Student: How can an antibody grip a surface that mixes charged side chains, greasy patches and exposed backbone? The target is a ribosomal protein eL8/eL30/eS12/Gadd45 domain-containing protein from Bacillota.

Target: MSLDDIRQAKKKTVGTNQTLKALRQPSGRVVCVYVAKDAEPRVTEPVVQLASKLGVPIEWVDTMRQLGKACGIEVGAASACILAE

Starting Fv: VH: DVQLQESGPSLVKPSQTLSLTCSVTGDSISDYAWSWIRKFPGNRLEYMGYVRFDGIFAYNPSLKSRISITRDTSKNQYYLDLNSVTTEDTATYYCANSPFDYWGQGTLVTVSA VL: DIVLTQSPATLSVTPGNSVSLSCRASQSVVRALHWYQQKSHESPRLLIKFAKSRHSGIPSRFSGSGSGTDFTLSINSVETEDFGMYFCQQAYKAPFTFGGGTKLEIK

The predicted pose of the binder on its target:
């Protein structure tokens, strides 16, 4: 999965709280999680730990700015995910 | 308190299929992801793959043509099948949750004629 | 695949002394690096997750540091129960890989 994949995704979450909520819902079917390398670890570690427990792939993105831009928002994002259609 | 226990044959002949069972207690295999890892003689560890709570699986590419990881949620068990084994597949096989904070005790499988 | 190189291969220490074990990754794994202990005839035991976070029940004499490519496991005042093998493992990119291990033995 790449930044182009989340840019083009019809179903996605942006932000750590929404991404955690999606991971907790079995019916949500998270395909891939994106995590910014420059985000504060305390903010992103819950996402990384839960995705790892669930076996959901993690794509590491260099910056929050890049991830936010790929998700179509004007601010940075610490994490995001793609949901299955 | 999660516990994992490997079972299966300790000796397999070359070209046969190595088949192992992991029995899980203290948690449901319908939750999270469940892995197989092996340790070769000489202390080299290799991640083999996993099966997810929803039945999706992922394999180490070095094994993808030979490996199958499946599950039976009614028995709370998951399985390893490794086809076409050679003596290089001799190892101690572990089942483990993901990430690997609970491990089975391991079972030595020897591949020998 | 991401290669993890552990050094030294063997480390001899007198109980009560402190040691540091090295793990170097062939590319950045950010903080997705775990440490395990394995004693003879036992299963691996998770010590440190995500480079620095001590797993539940692990004594405080174990600590981890580093990020990116260079990681260290430190054992402050080694005890006789600490002798055995130590492995690092990256969880950054599949296939997940392990280091070759460091054997900690009594001097």
């Amino acid at each position: 999965m790449s930044l182009d994949d989340i840019r083009q995704a019809k179903k996605k979450t942006v932000g750590t709280n929404q991404t955690l909520k999606a991971l907790r819902q079995p019916s949500g079917r998270v395909v891939c999680v994106y995590v910014a390398k420059d985000a504060e670890p305390r903010v992103t570690e819950p996402v990384v730990q839960l995705a790892s427990k669930l076996g959901v792939p993690i794509e590491w993105v260099d910056t929050m700015r890049q991830l936010g831009k790929a998700c179509g928002i004007e601010v940075g994002a610490a994490s995001a995910c793609i949901l299955a259609e | 308190d999660v516990q994992l226990q490997e079972s299966g044959p300790s000796l397999v002949k070359p070209s046969q299929t190595l088949s192992l069972t992991c029995s899980v207690t203290g948690d449901s295999i319908s939750d999270y992801a469940w892995s197989w890892i092996r340790k070769f003689p000489g202390n080299r560890l290799e991640y083999m793959g996993y099966v997810r709570f929803d039945g999706i699986f992922a394999y180490n590419p070095s094994l993808k043509s030979r490996i199958s990881i499946t599950r039976d949620t009614s028995k709370n068990q998951y399985y390893l099948d490794l086809n076409s084994v050679t003596t290089e597949d001799t190892a101690t096989y572990y089942c483990a949750n993901s990430p690997f904070d609970y491990w089975g005790q391991g079972t030595l499988v020897t591949v020998s004629a | 695949d991401i290669v993890l190189t552990q050094s030294p291969a063997t480390l001899s220490v007198t109980p009560g002394n402190s040691v540091s074990l090295s793990c170097r990754a062939s590319q950045s794994v950010v903080r997705a690096l775990h440490w395990y202990q394995q004693k003879s005839h036992e299963s691996p035991r998770l010590l440190i997750k995500f480079a620095k976070s001590r797993h539940s029940g692990i004594p405080s004499r174990f600590s981890g540091s580093g990020s990116g490519t260079d990681f260290t496991l430190s054992i402050n005042s080694v005890e006789t129960e600490d002798f055995g093998m130590y492995f690092c493992q990256q969880a950054y990119k599949a296939p997940f890989t392990f280091g070759g291990g460091t054997k900690l033995e009594i001097k």

Tutor: Each kind of surface needs its own partner. All structures here are computed, as is every verdict on whether binding rises, falls or holds. Numbering runs sequentially along each chain. Binder residues carry HC or LC, for heavy or light chain, and unlabelled residues are the target's.

Student: What does the first step, LC F50H with LC S53Y, do?

Tutor: Predicted binding is much weaker, and no reliable pose emerges. In the baseline, LC Phe50 in CDR-L2 rests against helical Val48 and Gln49, while LC Ser53 grazes Glu45. Histidine may cover that patch poorly, or tyrosine may crowd it.

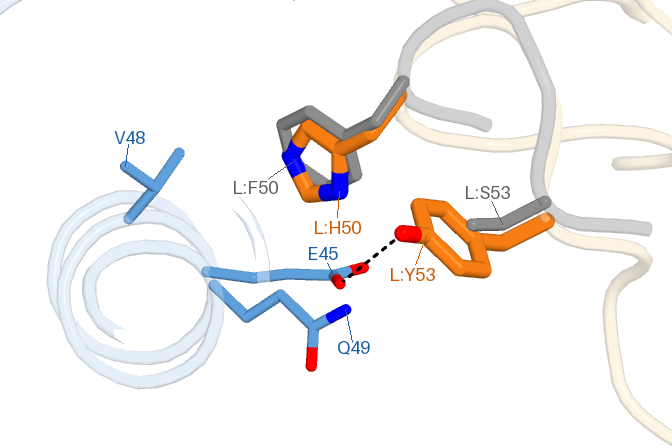
LC F50H and S53Y near Glu45, Val48 and Gln49, with old side chains gray, new ones orange and target residues blue. Throughout, dashed lines are the polar contacts of just the one model drawn; some don't hold up in repeat predictions, and the text doesn't count them.

Student: And HC Y50K with HC S98R?

Tutor: Predicted affinity decreases sharply, again without a trustworthy pose. HC Tyr50 in CDR-H2 covers Gly55 and hydrogen-bonds to its backbone, and HC Ser98 in CDR-H3 brushes Ser52 and Lys53. Losing the ring or adding positive charge near Lys53 could be responsible.

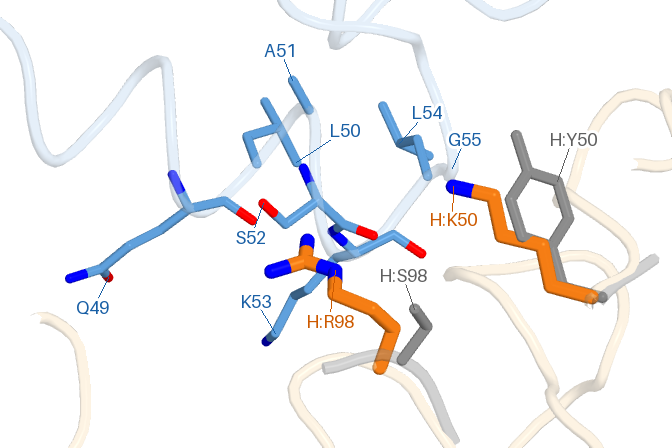
HC Y50K and S98R overlaid on the baseline pose, beside Ser52, Lys53 and Gly55.

Student: What about HC D31N with LC Y92F?

Tutor: Predicted binding is weaker. LC Tyr92 in CDR-L3 touches Lys37 and Trp60 and hydrogen-bonds to the lysine. Phenylalanine, lacking the hydroxyl, keeps only Trp60, which may explain the drop. HC Asn31 in CDR-H1 adds only faint contact with Lys53 and Leu54.

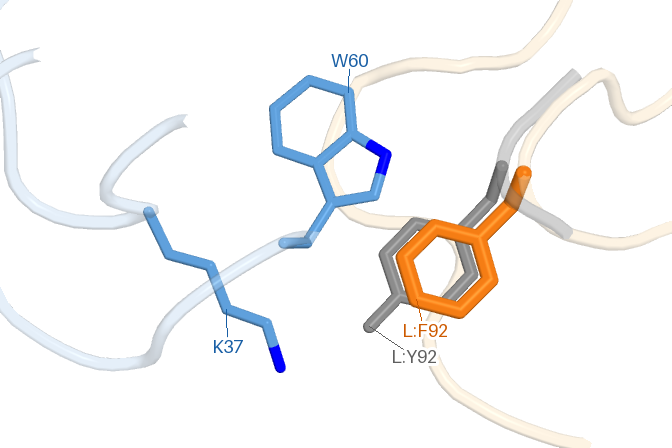
LC Y92F with Lys37 and Trp60.

Student: HC R52I with HC P99T?

Tutor: Predicted affinity decreases greatly, and the pose becomes uncertain. In the baseline, HC Arg52 lies against Gly55 and HC Pro99 against Lys53. Both change, so neither can be singled out.

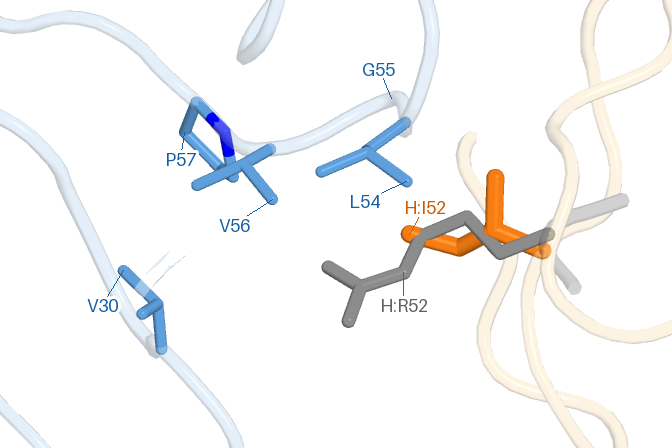
HC R52I overlaid on the baseline pose, near Leu54, Gly55 and Val56.

Student: Suppose HC P99T comes with HC R52S instead?

Tutor: Again predicted binding is far weaker, with no dependable pose. Neither greasy isoleucine nor small, polar serine has arginine's reach, but the shared threonine could also be the cause.

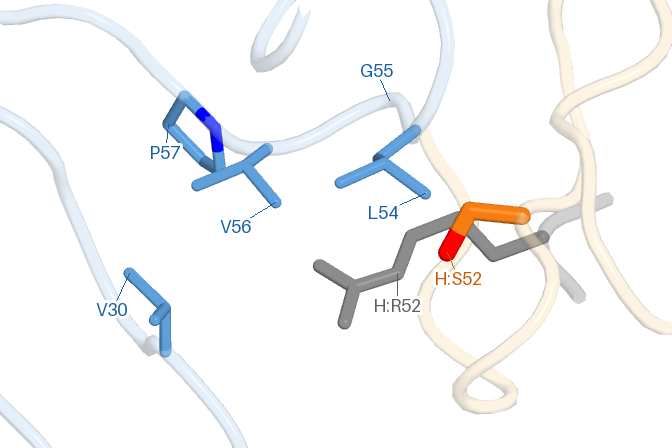
HC R52S overlaid on the baseline pose, near Leu54, Gly55 and Val56.

Student: How does HC D31N fare with HC F53Y?

Tutor: Predicted binding is stronger, and this becomes the baseline. HC Tyr53 keeps phenylalanine's contact with Leu54 and adds a backbone-to-backbone hydrogen bond there. HC Arg52 now bonds to the Val31 backbone, and HC Asp54 meets Arg29, although LC Tyr92 loses its packing with Lys37. HC Asn31 stays marginal, so a better-seated CDR-H2 is a plausible explanation.

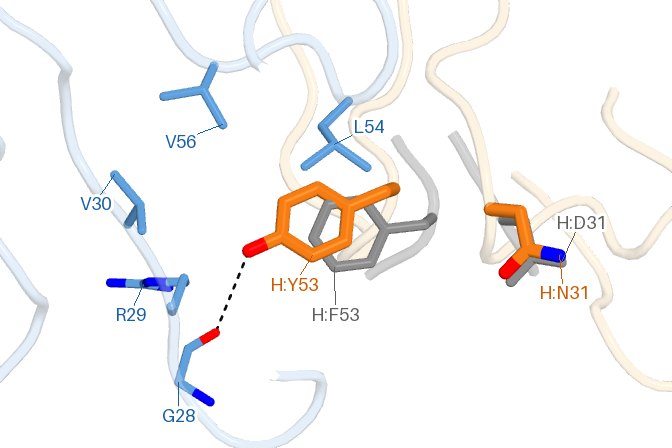
HC F53Y and D31N with Gly28, Arg29, Val30, Leu54 and Val56.

Student: And HC P99T with LC A32E?

Tutor: Predicted affinity increases, so both mutations are kept. HC Thr99 sits against Ser52 and Lys53, which proline only skims in the preceding baseline. LC Glu32 in CDR-L1 likewise reaches Trp60 more fully than alanine. HC Arg52 loses its bonds to the target backbone, but the closer packing apparently compensates. Threonine's success here casts suspicion on the earlier arginine replacements.

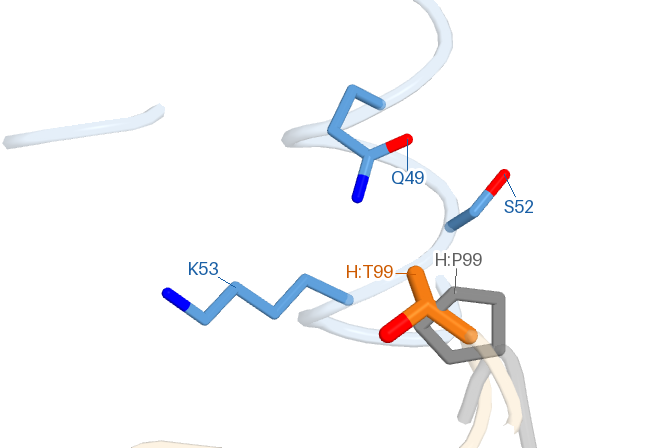
HC P99T with Gln49, Ser52 and Lys53.

Student: What happens with HC R52K and LC Y92T?

Tutor: Predicted binding becomes much weaker. HC Lys52 keeps the charge but scarcely meets Leu54 and Gly55, and LC Thr92 has little hold on Trp60. Both mutations remove flat groups, a guanidinium and a ring, that probably suit these surfaces.

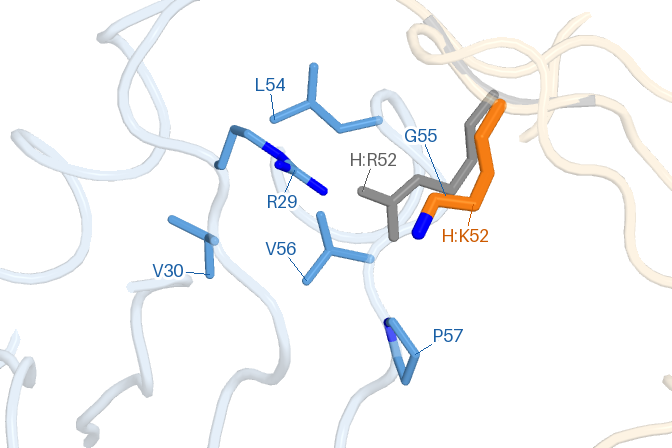
HC R52K with Arg29, Leu54 and Gly55.

Student: LC F50Q with LC Y92D?

Tutor: Predicted affinity decreases. In this baseline LC Phe50 spans Glu45, Val48 and Gln49, whereas glutamine only grazes Val48. LC Asp92 swaps packing against Trp60 for a hydrogen bond, and HC Arg52 regains its backbone bonds. These bonds seem not to repay the loss of two rings.

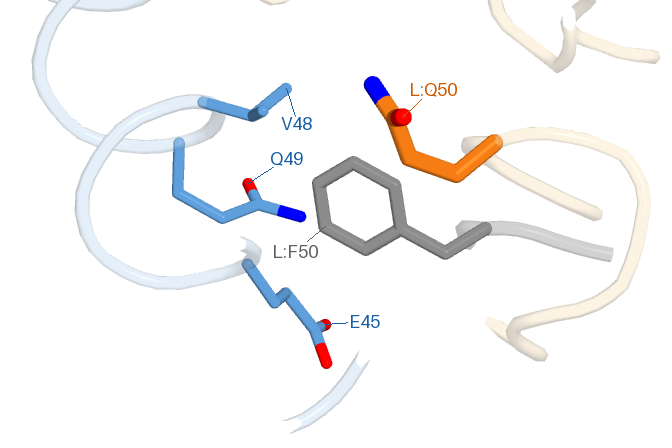
LC F50Q with Glu45, Val48 and Gln49.

Student: What about HC Y53W, HC T99A and LC S53H together?

Tutor: Predicted binding is about the same, and the baseline stays. HC Trp53 still covers Leu54, HC Ala99 keeps Lys53 but loses Ser52, and LC His53 gains a hydrogen bond to Glu45. Gains and losses may cancel.

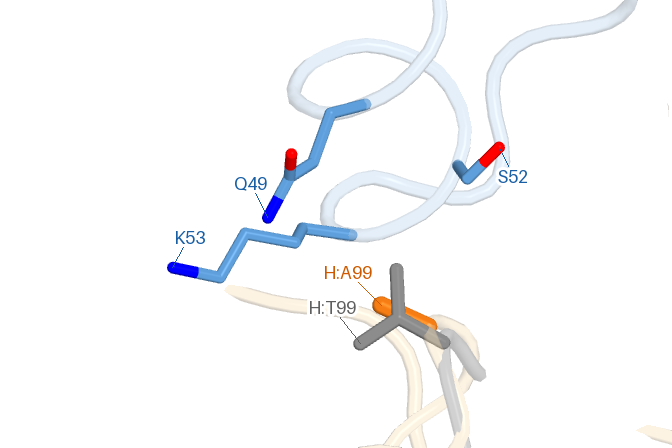
HC T99A with Gln49, Ser52 and Lys53.

Student: And LC R31E with LC Y92F?

Tutor: This step gives weaker predicted binding. LC Arg31 leans on Pro41, while glutamate there puts a negative charge close to Glu45. LC Phe92 still contacts Trp60 and also reaches Lys37, so repulsion is a likely cause, though the missing hydroxyl may matter too.

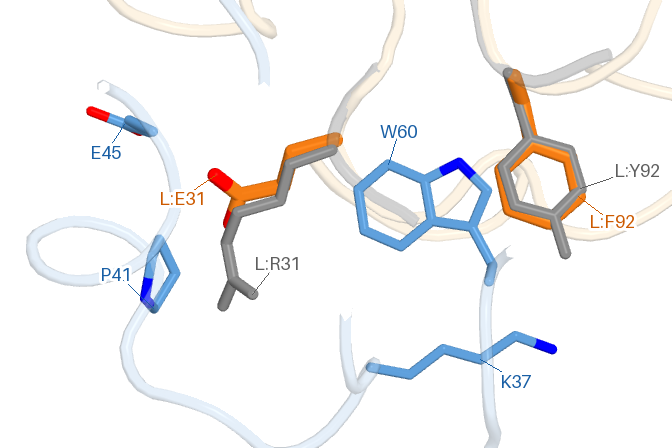
LC R31E and Y92F with Lys37, Pro41, Glu45 and Trp60.

Student: How about HC Y32Q, HC A58I and LC V30L?

Tutor: Predicted affinity increases, and all three enter the baseline. HC Gln32 lies against Lys53 as tyrosine does, the longer LC Leu30 shifts from Lys37 to Trp60, and HC Ile58 makes no lasting contact. HC Arg52 bonds to the backbone of Val30 and Val31, and HC Tyr53 to that of Val30. Those bonds may help, but no single mutation can take the credit.

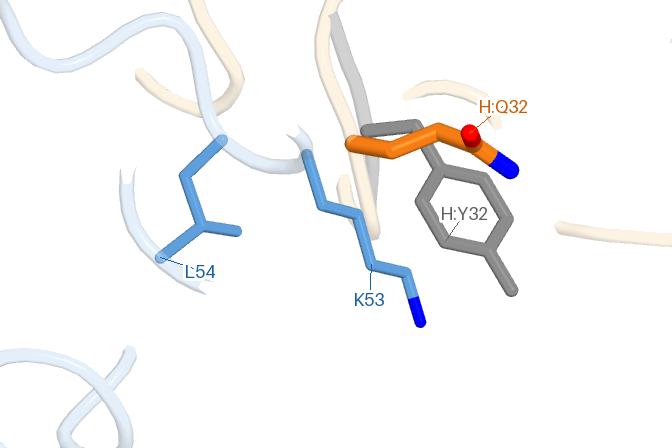
HC Y32Q with Lys53 and Leu54.

Student: What does HC R52Y with HC Y53R do?

Tutor: Predicted binding is far weaker. HC Tyr52 touches Leu54 but lacks arginine's bonds to Val30 and Val31. HC Arg53 bonds to the backbone of Pro26 and Gly28, yet gives up Leu54 and Val56, and HC Asp54 leaves Arg29. Placement seems to matter more than composition.

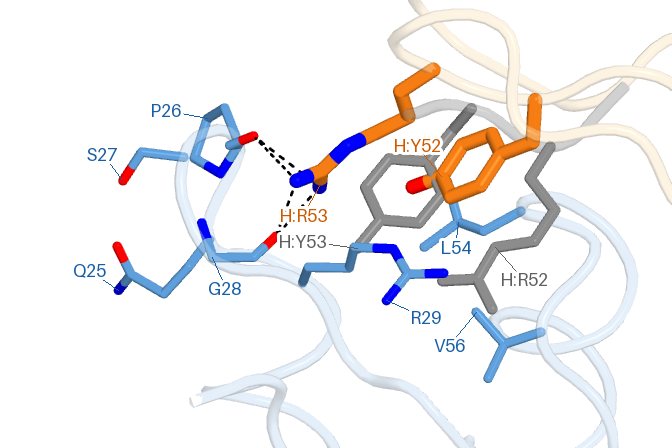
HC R52Y and Y53R with Pro26, Gly28, Arg29, Leu54 and Val56.

Student: And HC Y50W with LC F50W?

Tutor: Predicted affinity is essentially unchanged, so neither is adopted. HC Trp50 preserves both the packing and the hydrogen bond at Gly55. LC Trp50 keeps Gln49 but loses Val48, while HC Ile58 picks up Pro57. Larger rings appear to be tolerated.

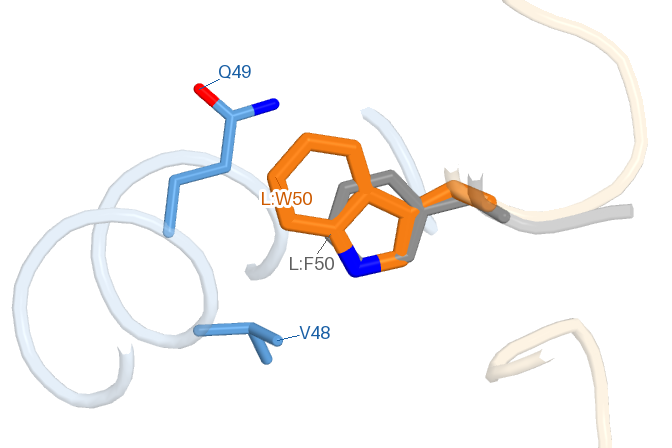
LC F50W with Val48 and Gln49.

Student: HC N31D, HC R52E and LC F50Y?

Tutor: Predicted affinity decreases steeply, leaving no credible pose. Glutamate might seem suitable, since HC Arg52 sits near the like-charged Arg29, but it cannot donate arginine's hydrogen bonds to the backbone. The other mutations, at the Lys53 and Val48 patches, may contribute.

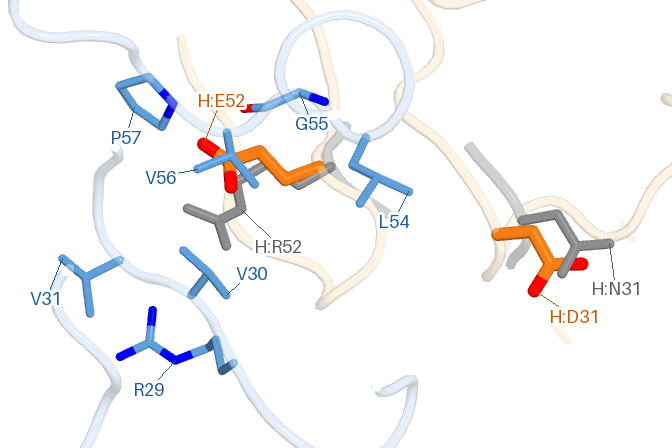
HC R52E and N31D overlaid on the baseline pose, near Arg29, Val30, Val31 and Gly55.

Student: What about HC A33Y with HC S98V?

Tutor: Much weaker binding is predicted, with the pose unresolved. HC Ala33 nestles against Leu54 and forms a backbone-to-backbone hydrogen bond with Lys53, while HC Ser98 skims Ser52. Such a close approach probably leaves little room for bigger side chains.

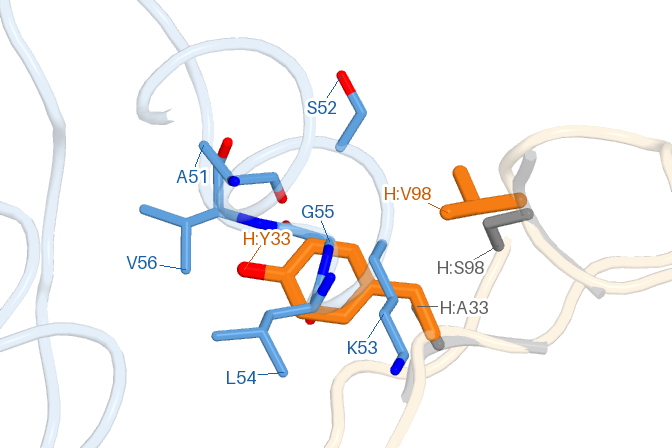
HC A33Y and S98V overlaid on the baseline pose, beside Ser52, Lys53 and Leu54.

Student: Which design comes out best overall?

Tutor: The one carrying HC D31N, Y32Q, F53Y, A58I and P99T with LC V30L and A32E. Its predicted binding is much stronger than the starting design's, and its interface is modelled with confidence.

Final Fv: VH: DVQLQESGPSLVKPSQTLSLTCSVTGDSISNQAWSWIRKFPGNRLEYMGYVRYDGIFIYNPSLKSRISITRDTSKNQYYLDLNSVTTEDTATYYCANSTFDYWGQGTLVTVSA VL: DIVLTQSPATLSVTPGNSVSLSCRASQSVLRELHWYQQKSHESPRLLIKFAKSRHSGIPSRFSGSGSGTDFTLSINSVETEDFGMYFCQQAYKAPFTFGGGTKLEIK

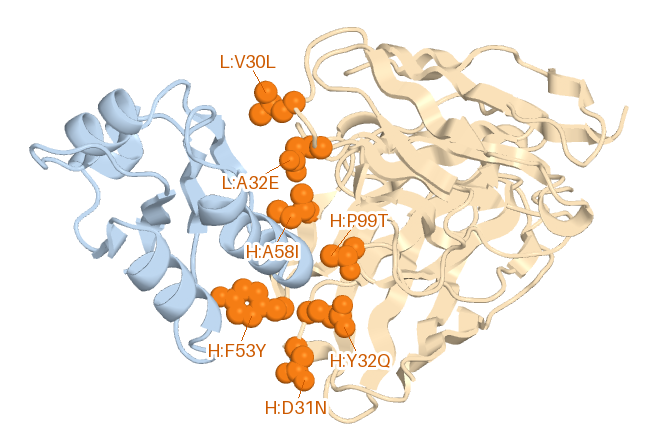
The final complex, with the target pale blue, the binder pale orange and side chains that differ from the start as orange spheres.

Student: So what does this target want?

Tutor: Around the helix end and loop from Ser52 to Val56, the predictions favor close packing and backbone hydrogen bonds. That means small residues at HC 33 and 98, a compact one such as threonine at HC 99, and rings at HC 50 and 53, with the former able to donate a hydrogen bond. They favor HC Arg52, which reaches the backbone of Val30 and Val31 despite nearby Arg29.

On the light chain, they favor a large ring at LC 50 over Val48 and Gln49, and LC Arg31, which forms a salt bridge with Glu45 in the final model. LC Leu30, LC Glu32 and LC Tyr92 gather around Trp60.

Because mutations come in groups, individual preferences remain inferences. Still, the predictions argue against replacing HC Arg52, crowding the helix end, placing negative charge beside Glu45, or trading interface rings for smaller polar groups.